The starting design was an 80-residue minibinder of two helices, modelled lying against a largely helical stretch of a YtxH domain-containing protein from Methylobacterium.

Target sequence: MNQNNEPPLDELTRLHAKTVAIGIVLGALIGRLAEESPEIREDVQQDVARILATMPAESPSEELVTAEVKRAAQILTSVSNA

Starting binder: SEELLREIIDYLREMVDLGERFLRAVFDVIREVIRRYGPNSAAGRREIIRLVRRLIPERIDDFRRYVRASFRYVRALRRQ

Predicted structure:
């Protein structure tokens, strides 16, 4: 939901809070689903890697985005790389 | 700068939109399965997992858009 009449700094704060909420909820959901089906952790990591492979990074900044997304997927799924 | 603030807001709007739509899809699956199977059903949990595992592949273009928006954002930062 977007609000076009909002002052820019208030909108930024609202959007930031929503990104935090999304991250927390997704992490909690992945953790609960992984209790029943541990394969979900690897599946999510593989899906992320597949998506990133279709979007080649063309600069050092984009390479950093790619690397951090892959690292975050590992952290959020709590899967060891063993 | 004012241009950078606008780029940050546009980026966050897109990120939030994609994230909220995906979470809504996940919760819609969970809610419907719980309604049909009850909250403590093993069959219900297996059904949730089956349906949720398919959401990312089914929505791959949305996730590509997510990455594209991030690349666009970091390119805008470099112009500052």
């Amino acid at each position: 939901m977007n609000q076009n009449n909002e002052p820019p700094l208030d909108e930024l704060t609202r959007l930031h809070a929503k990104t935090v909420a999304i991250g927390i909820v997704l992490g909690a959901l992945i953790g609960r689903l992984a209790e029943e089906s541990p394969e979900i952790r690897e599946d999510v990591q593989q899906d992320v890697a597949r998506i990133l492979a279709t979007m080649p990074a063309e600069s050092p900044s984009e390479e950093l985005v790619t690397a951090e997304v892959k690292r975050a997927a590992q952290i959020l799924t709590s899967v060891s790389n063993a | 700068s004012e241009e950078l603030l606008r780029e940050i807001i546009d980026y966050l709007r897109e990120m939030v939109d994609l994230g909220e739509r995906f979470l809504r899809a996940v919760f819609d699956v969970i809610r419907e399965v719980i309604r049909r199977y009850g909250p403590n059903s093993a069959a219900g949990r297996r059904e949730i997992i089956r349906l949720v595992r398919r959401l990312i592949p089914e929505r791959i273009d949305d996730f590509r858009r997510y990455v594209r928006a991030s690349f666009r954002y970091v390119r805008a930062l470099r112009r500052q």

The binder's first helix ran along the target from Pro8 to Leu29, making mostly hydrophobic contacts, with salt bridges from Arg13 and Glu20 to target Glu11 and Lys18. The second followed the target from Leu33 to Val65, pairing arginines with acidic residues and setting Phe71 beside target Met55. Every structure and outcome below was computed, and none was measured at the bench.

## Mutant 1: R64I

Predicted binding by the R64I mutant resembled that of the incumbent, at this point the starting design. Binder Arg64 had hydrogen-bonded to target Thr54 and rested against Met55. Isoleucine, with no polar group, kept only Met55, while binder Arg53 gained a salt bridge to target Glu39. The bond to Thr54 seemed dispensable, but the mutation was not retained.

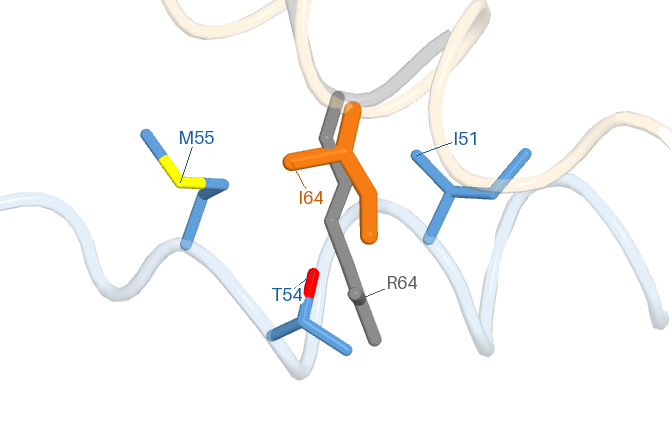
R64I beside target Ile51, Thr54 and Met55, with the old side chain in gray, the new one in orange and target residues in blue. These views use one predicted model apiece and draw its polar contacts as dashes; the text goes by what most predictions agree on, which may be fewer bonds.

## Mutant 2: V29I and A69V

Grafting V29I and A69V onto the incumbent left its modelled grip about the same. Neither position made steady contact with the target before or after, so the extra hydrophobic bulk apparently had nothing there to engage. Both mutations were set aside.

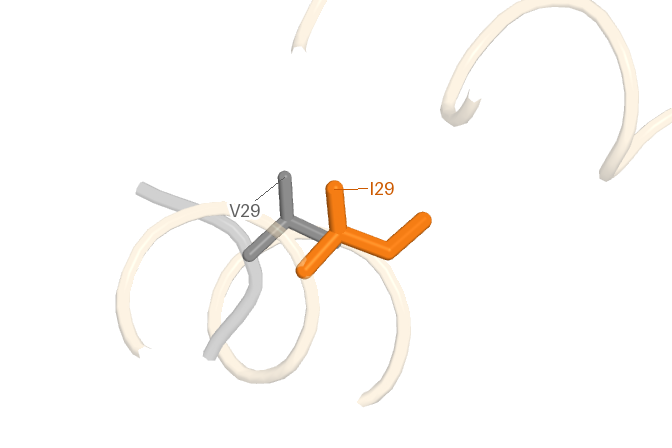
V29I, with no target residue near enough to be drawn.

## Mutant 3: I49V and R78E

When I49V and R78E were made, predicted binding went up. The smaller Val49 preserved the isoleucine's contacts with target Leu33, Glu36 and Ser37. Arg78 had only grazed target Ser59, Pro60 and Ser61, whereas Glu78 hydrogen-bonded to both serines, including the backbone of Ser61. A carboxylate accepts such bonds well, making R78E the likelier contributor, though it was not tested alone. Binder Arg53 also gained a salt bridge to target Glu39. This mutant became the incumbent.

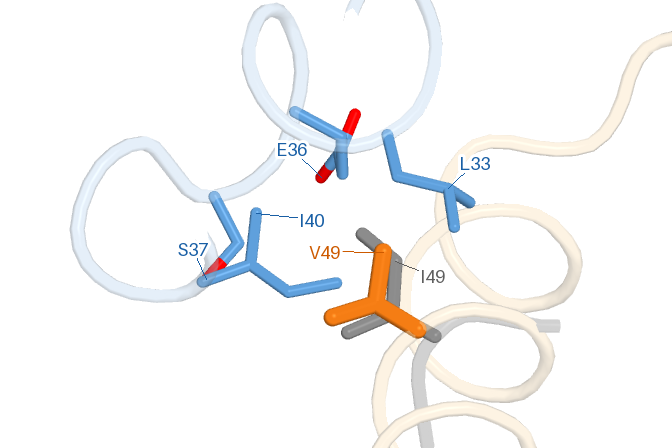
I49V with target Leu33, Glu36, Ser37 and Ile40.

## Mutant 4: Y11L and I60R

Computed binding by the mutant carrying Y11L and I60R surpassed that of the incumbent. Position 11 had no steady target contact with either side chain. Arg60 kept the isoleucine's contact with target Ile51 and added a salt bridge to Asp47, although it came close to the like charge of target Arg50. Arginine's long stem and charged tip plausibly suited this mixed surface, but an indirect effect of Leu11 could not be excluded. Both mutations were carried forward.

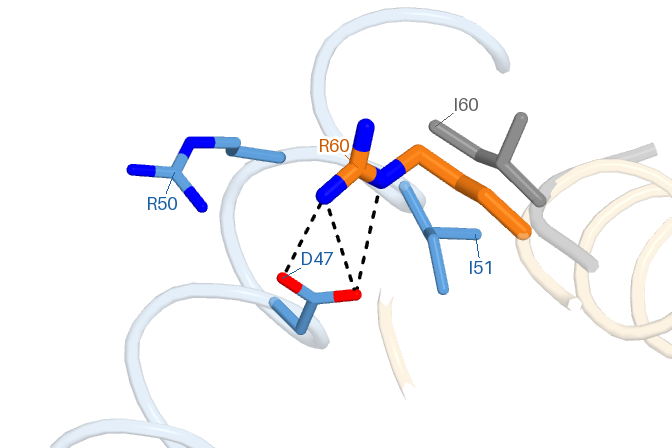
I60R with target Asp47, Arg50 and Ile51.

## Mutant 5: L5F and I30M

Adding L5F and I30M left the expected hold on the target essentially unchanged. Phe5 met target Pro8 as leucine had, and Met30 turned a glancing contact with target Leu29 into a fuller one. Binder Ile9 meanwhile lost Pro8, so small gains and losses may have cancelled. The incumbent stood.

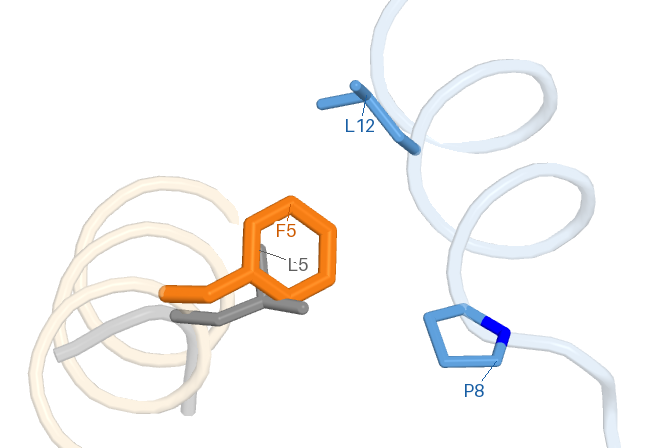
L5F with target Pro8 and Leu12.

## Mutant 6: I8V and I48L

With I8V and I48L in place, predicted binding stayed put. Val8, like isoleucine, only brushed target Leu12. Leu48 settled against target Leu33, which Ile48 had hardly reached, but this added hydrophobic contact brought no evident benefit. Neither mutation was kept.

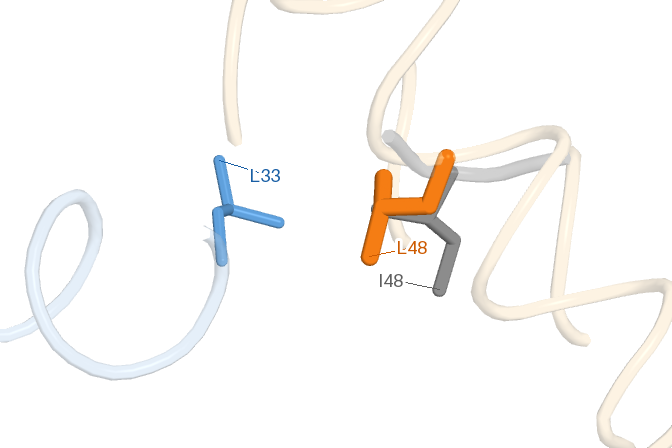
I48L beside target Leu33.

## Mutant 7: R64K and F71N

Modelled binding by the mutant with R64K and F71N trailed that of the incumbent. Lys64 preserved the contact with target Met55. Phe71 had lain among target Met55, Ala57, Glu62 and Val65, but the small, polar Asn71 reached only Glu62, and binder residues 74, 75 and 78 lost packing nearby. Since position 64 had already tolerated isoleucine, removal of the aromatic ring was the more probable cause. The pair was discarded.

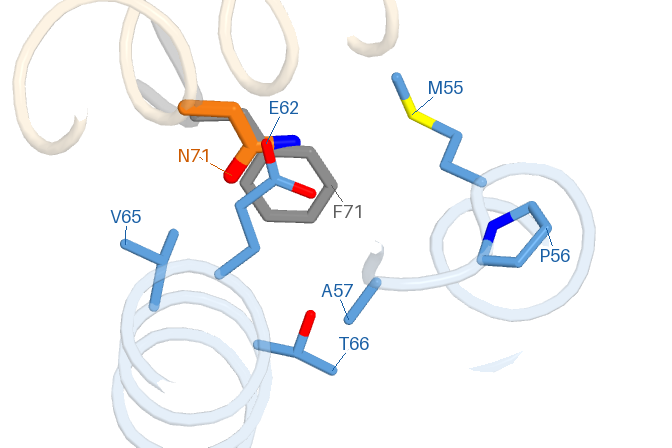
F71N with target Met55, Ala57, Glu62 and Val65.

## Mutant 8: L12A and R75A

Introducing L12A and R75A left the computed grip much as it was. Binder Ala12 still touched target Leu15, but Ala75 gave up the arginine's salt bridge to target Glu62 and its contact with Ser59. Exposed salt bridges often contribute little, because water competes for both charges. New contacts, including a hydrogen bond from binder Tyr73 to target His16, may also have offset the losses. The incumbent remained.

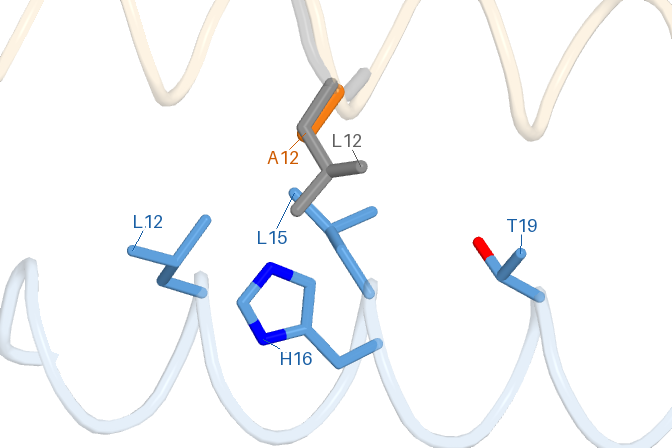
Binder mutation L12A with target Leu12, Leu15, His16 and Thr19.

## Mutant 9: I9H and E78Y

Once I9H and E78Y were made, predicted binding fell sharply. Ile9 had nestled against target Pro8, Glu11 and Leu12, whereas the more polar histidine met only Leu15, and binder Leu5 lost Pro8 as well. Tyr78 scarcely reached target Ser61 and lacked the glutamate's hydrogen bond. Both ends of the interface were disturbed, so the loss could not be assigned to either mutation alone. Both were dropped.

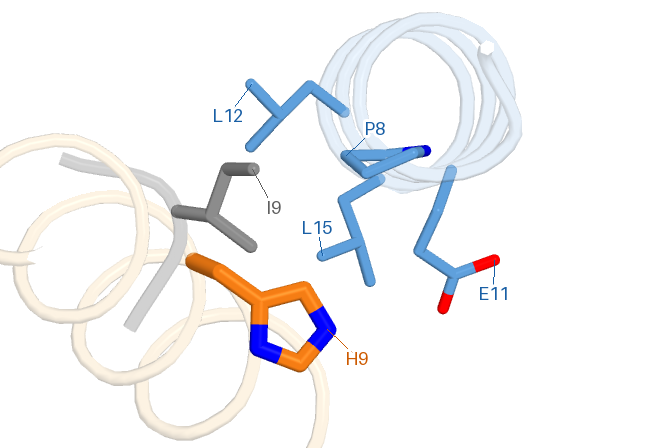
I9H with target Pro8, Glu11, Leu12 and Leu15.

## Mutant 10: R68Y and V74I

Expected binding by the mutant bearing R68Y and V74I fell short of the incumbent's. Tyr68 lay against target Met55 as arginine had, while Ile74 kept target Ser61 and Val65 but lost Glu62. Other contacts shifted along both helices, with binder Val67 leaving target Leu52, for example. These scattered changes gave no clear explanation, and the mutant was not pursued.

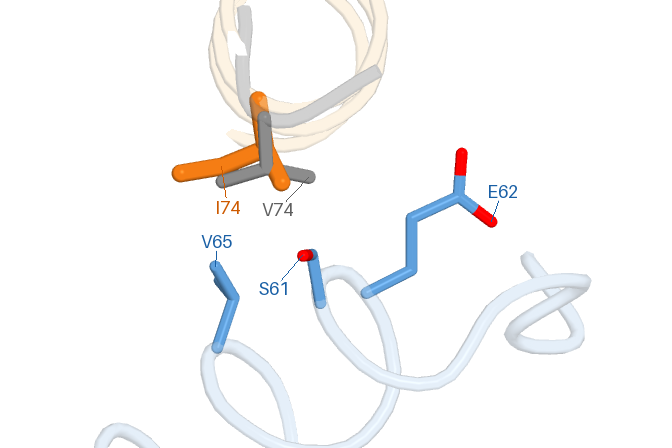
V74I with target Ser61, Glu62 and Val65.

## Mutant 11: I9W

Placing I9W in the incumbent made little difference to its predicted hold. Tryptophan retained target Glu11 and Leu12 and exchanged Pro8 for Leu15, while binder Leu5 also lost Pro8. The site evidently had room for a large ring, perhaps because its broad nonpolar face still covered the target's leucines. Ile9 was retained.

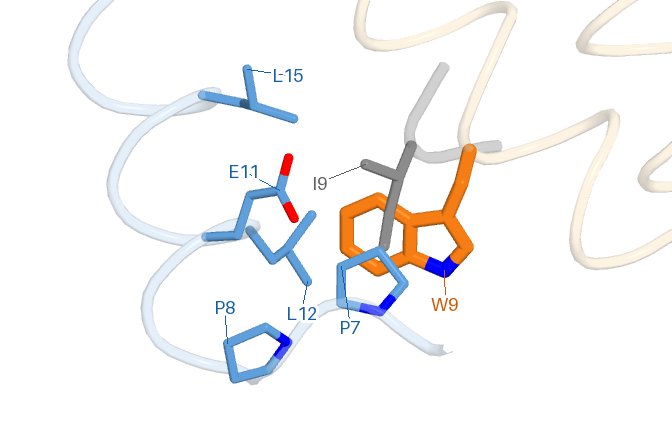
I9W with target Pro8, Glu11, Leu12 and Leu15.

## Mutant 12: R64L and F71H

When R64L and F71H were introduced, modelled binding dropped steeply. Leu64 kept target Met55 and added Ile51. His71 held on to target Glu62 and Val65 but, like asparagine, lost Met55 and Ala57. Although neither replacement of Phe71 was tested alone, together they suggested that this site needed a large nonpolar side chain, for which a smaller, polar ring was no substitute. The incumbent was unchanged.

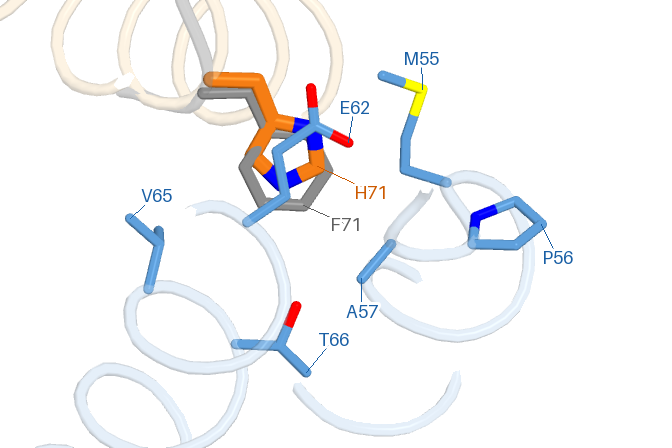
F71H with target Met55, Ala57, Glu62 and Val65.

## Mutant 13: I8R

Predicted binding by the I8R mutant exceeded that of the incumbent. Ile8 had only skimmed target Leu12, and Arg8 made no steady target contact. Binder Leu12 gained contact with target His16, and binder Tyr73 hydrogen-bonded to it, but each interaction had also appeared in a mutant that fared worse. The contacts therefore did not settle the cause, although a charged residue may simply have suited a position largely outside the interface. I8R joined the incumbent.

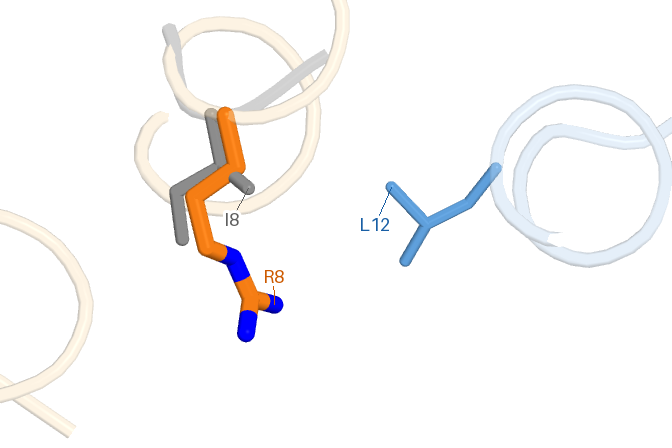
I8R near target Leu12.

## Mutant 14: V26I and V74I

Grafting V26I and V74I onto the incumbent left its expected grip roughly unchanged. Ile26 made only glancing contact with target Leu26 and Leu29, and Ile74 kept the valine's contacts with target Ser61, Glu62 and Val65. Tolerance of Ile74 here hinted that R68Y lay behind the decline of mutant 10, although the backgrounds differed. Neither mutation was adopted.

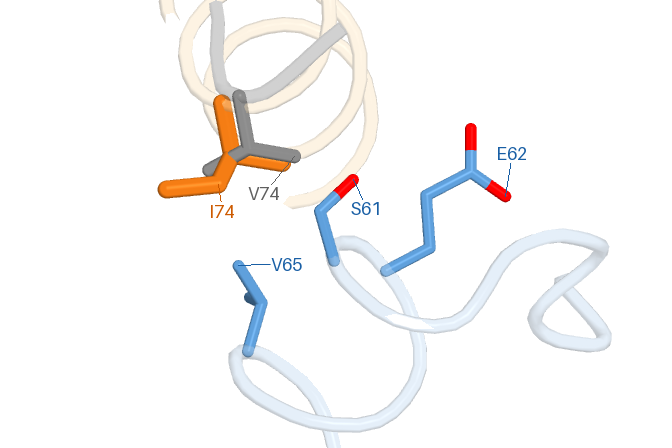
V74I beside target Ser61, Glu62 and Val65.

## Mutant 15: V49T

With V49T, computed binding stayed about level. Threonine resembles valine in shape but has a hydroxyl in place of a methyl group. It kept target Ser37 and lost Leu33 and Glu36, suggesting that those contacts contributed little from this position. Val49 stayed.

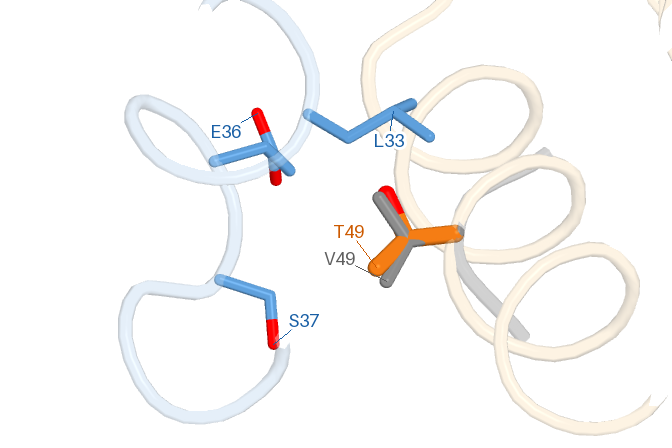
V49T with target Leu33, Glu36 and Ser37.

## Mutant 16: I9N and G19I

Modelled binding by the mutant with I9N and G19I lagged far behind the incumbent's. Asn9 surrendered the isoleucine's packing and merely brushed target Pro7 and Leu12, while binder Leu5, Leu12 and Val16 also lost contacts. Ile19 pressed against target Ile22, which glycine had hardly approached. The result fitted a need for nonpolar surface at position 9, but the new bulk at position 19 might also have displaced the helix. Both mutations were discarded.

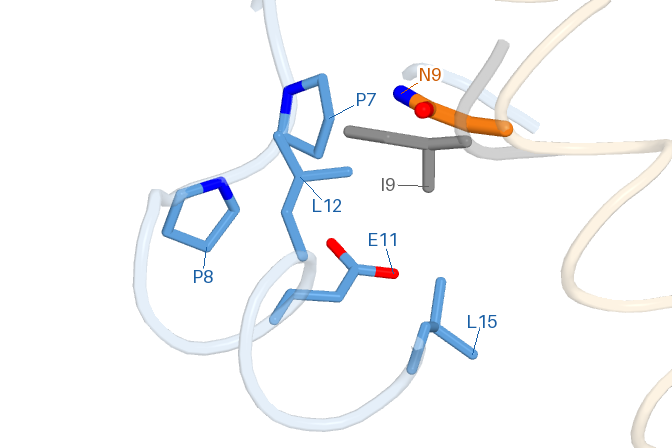
I9N with target Pro7, Pro8, Glu11 and Leu12.

## The final design

The best design was mutant 13, which combined I8R, Y11L, I49V, I60R and R78E. It was predicted to bind far better than the starting design, and its interface was modelled with confidence.

Final binder: SEELLRERIDLLREMVDLGERFLRAVFDVIREVIRRYGPNSAAGRREIVRLVRRLIPERRDDFRRYVRASFRYVRALERQ

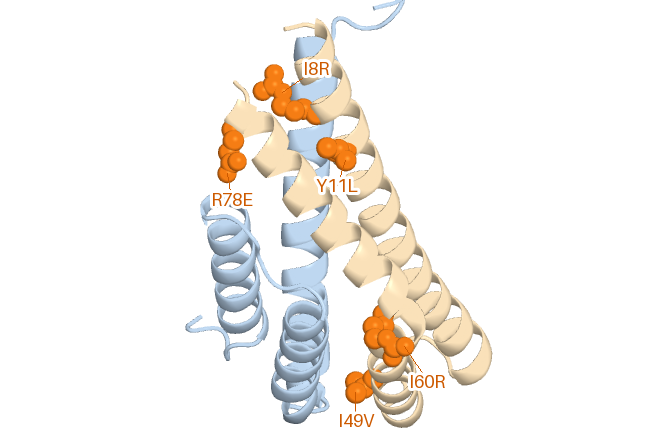
The final complex, with the target in pale blue, the binder in pale orange and the side chains changed from the start as orange spheres.

The predictions favored a nonpolar anchor near each end of the interface: isoleucine, or the tolerated tryptophan, at binder position 9 against target Leu12 and its neighbors, and phenylalanine at 71 against target Met55, Ala57 and Val65. Between them, binder Val16, Phe22, Leu23, Phe27, Phe63 and Val67 covered hydrophobic target surface, and Arg13, Glu20, Arg45 and Arg53 met opposite charges, though none of these was varied.

The models also favored glutamate at binder position 78 to hydrogen-bond with target Ser61, arginine at the peripheral position 8, and arginine at 60, although its salt bridge to target Asp47 did not persist in the final model. Positions 12, 49, 64 and 75 appeared forgiving, and extra hydrophobic bulk at the margins earned no predicted gain. The clearest changes to avoid were polar replacements at 9 and 71, with tyrosine at 68 or 78 and isoleucine at 19 also suspect, bearing in mind that each was tested only alongside another mutation.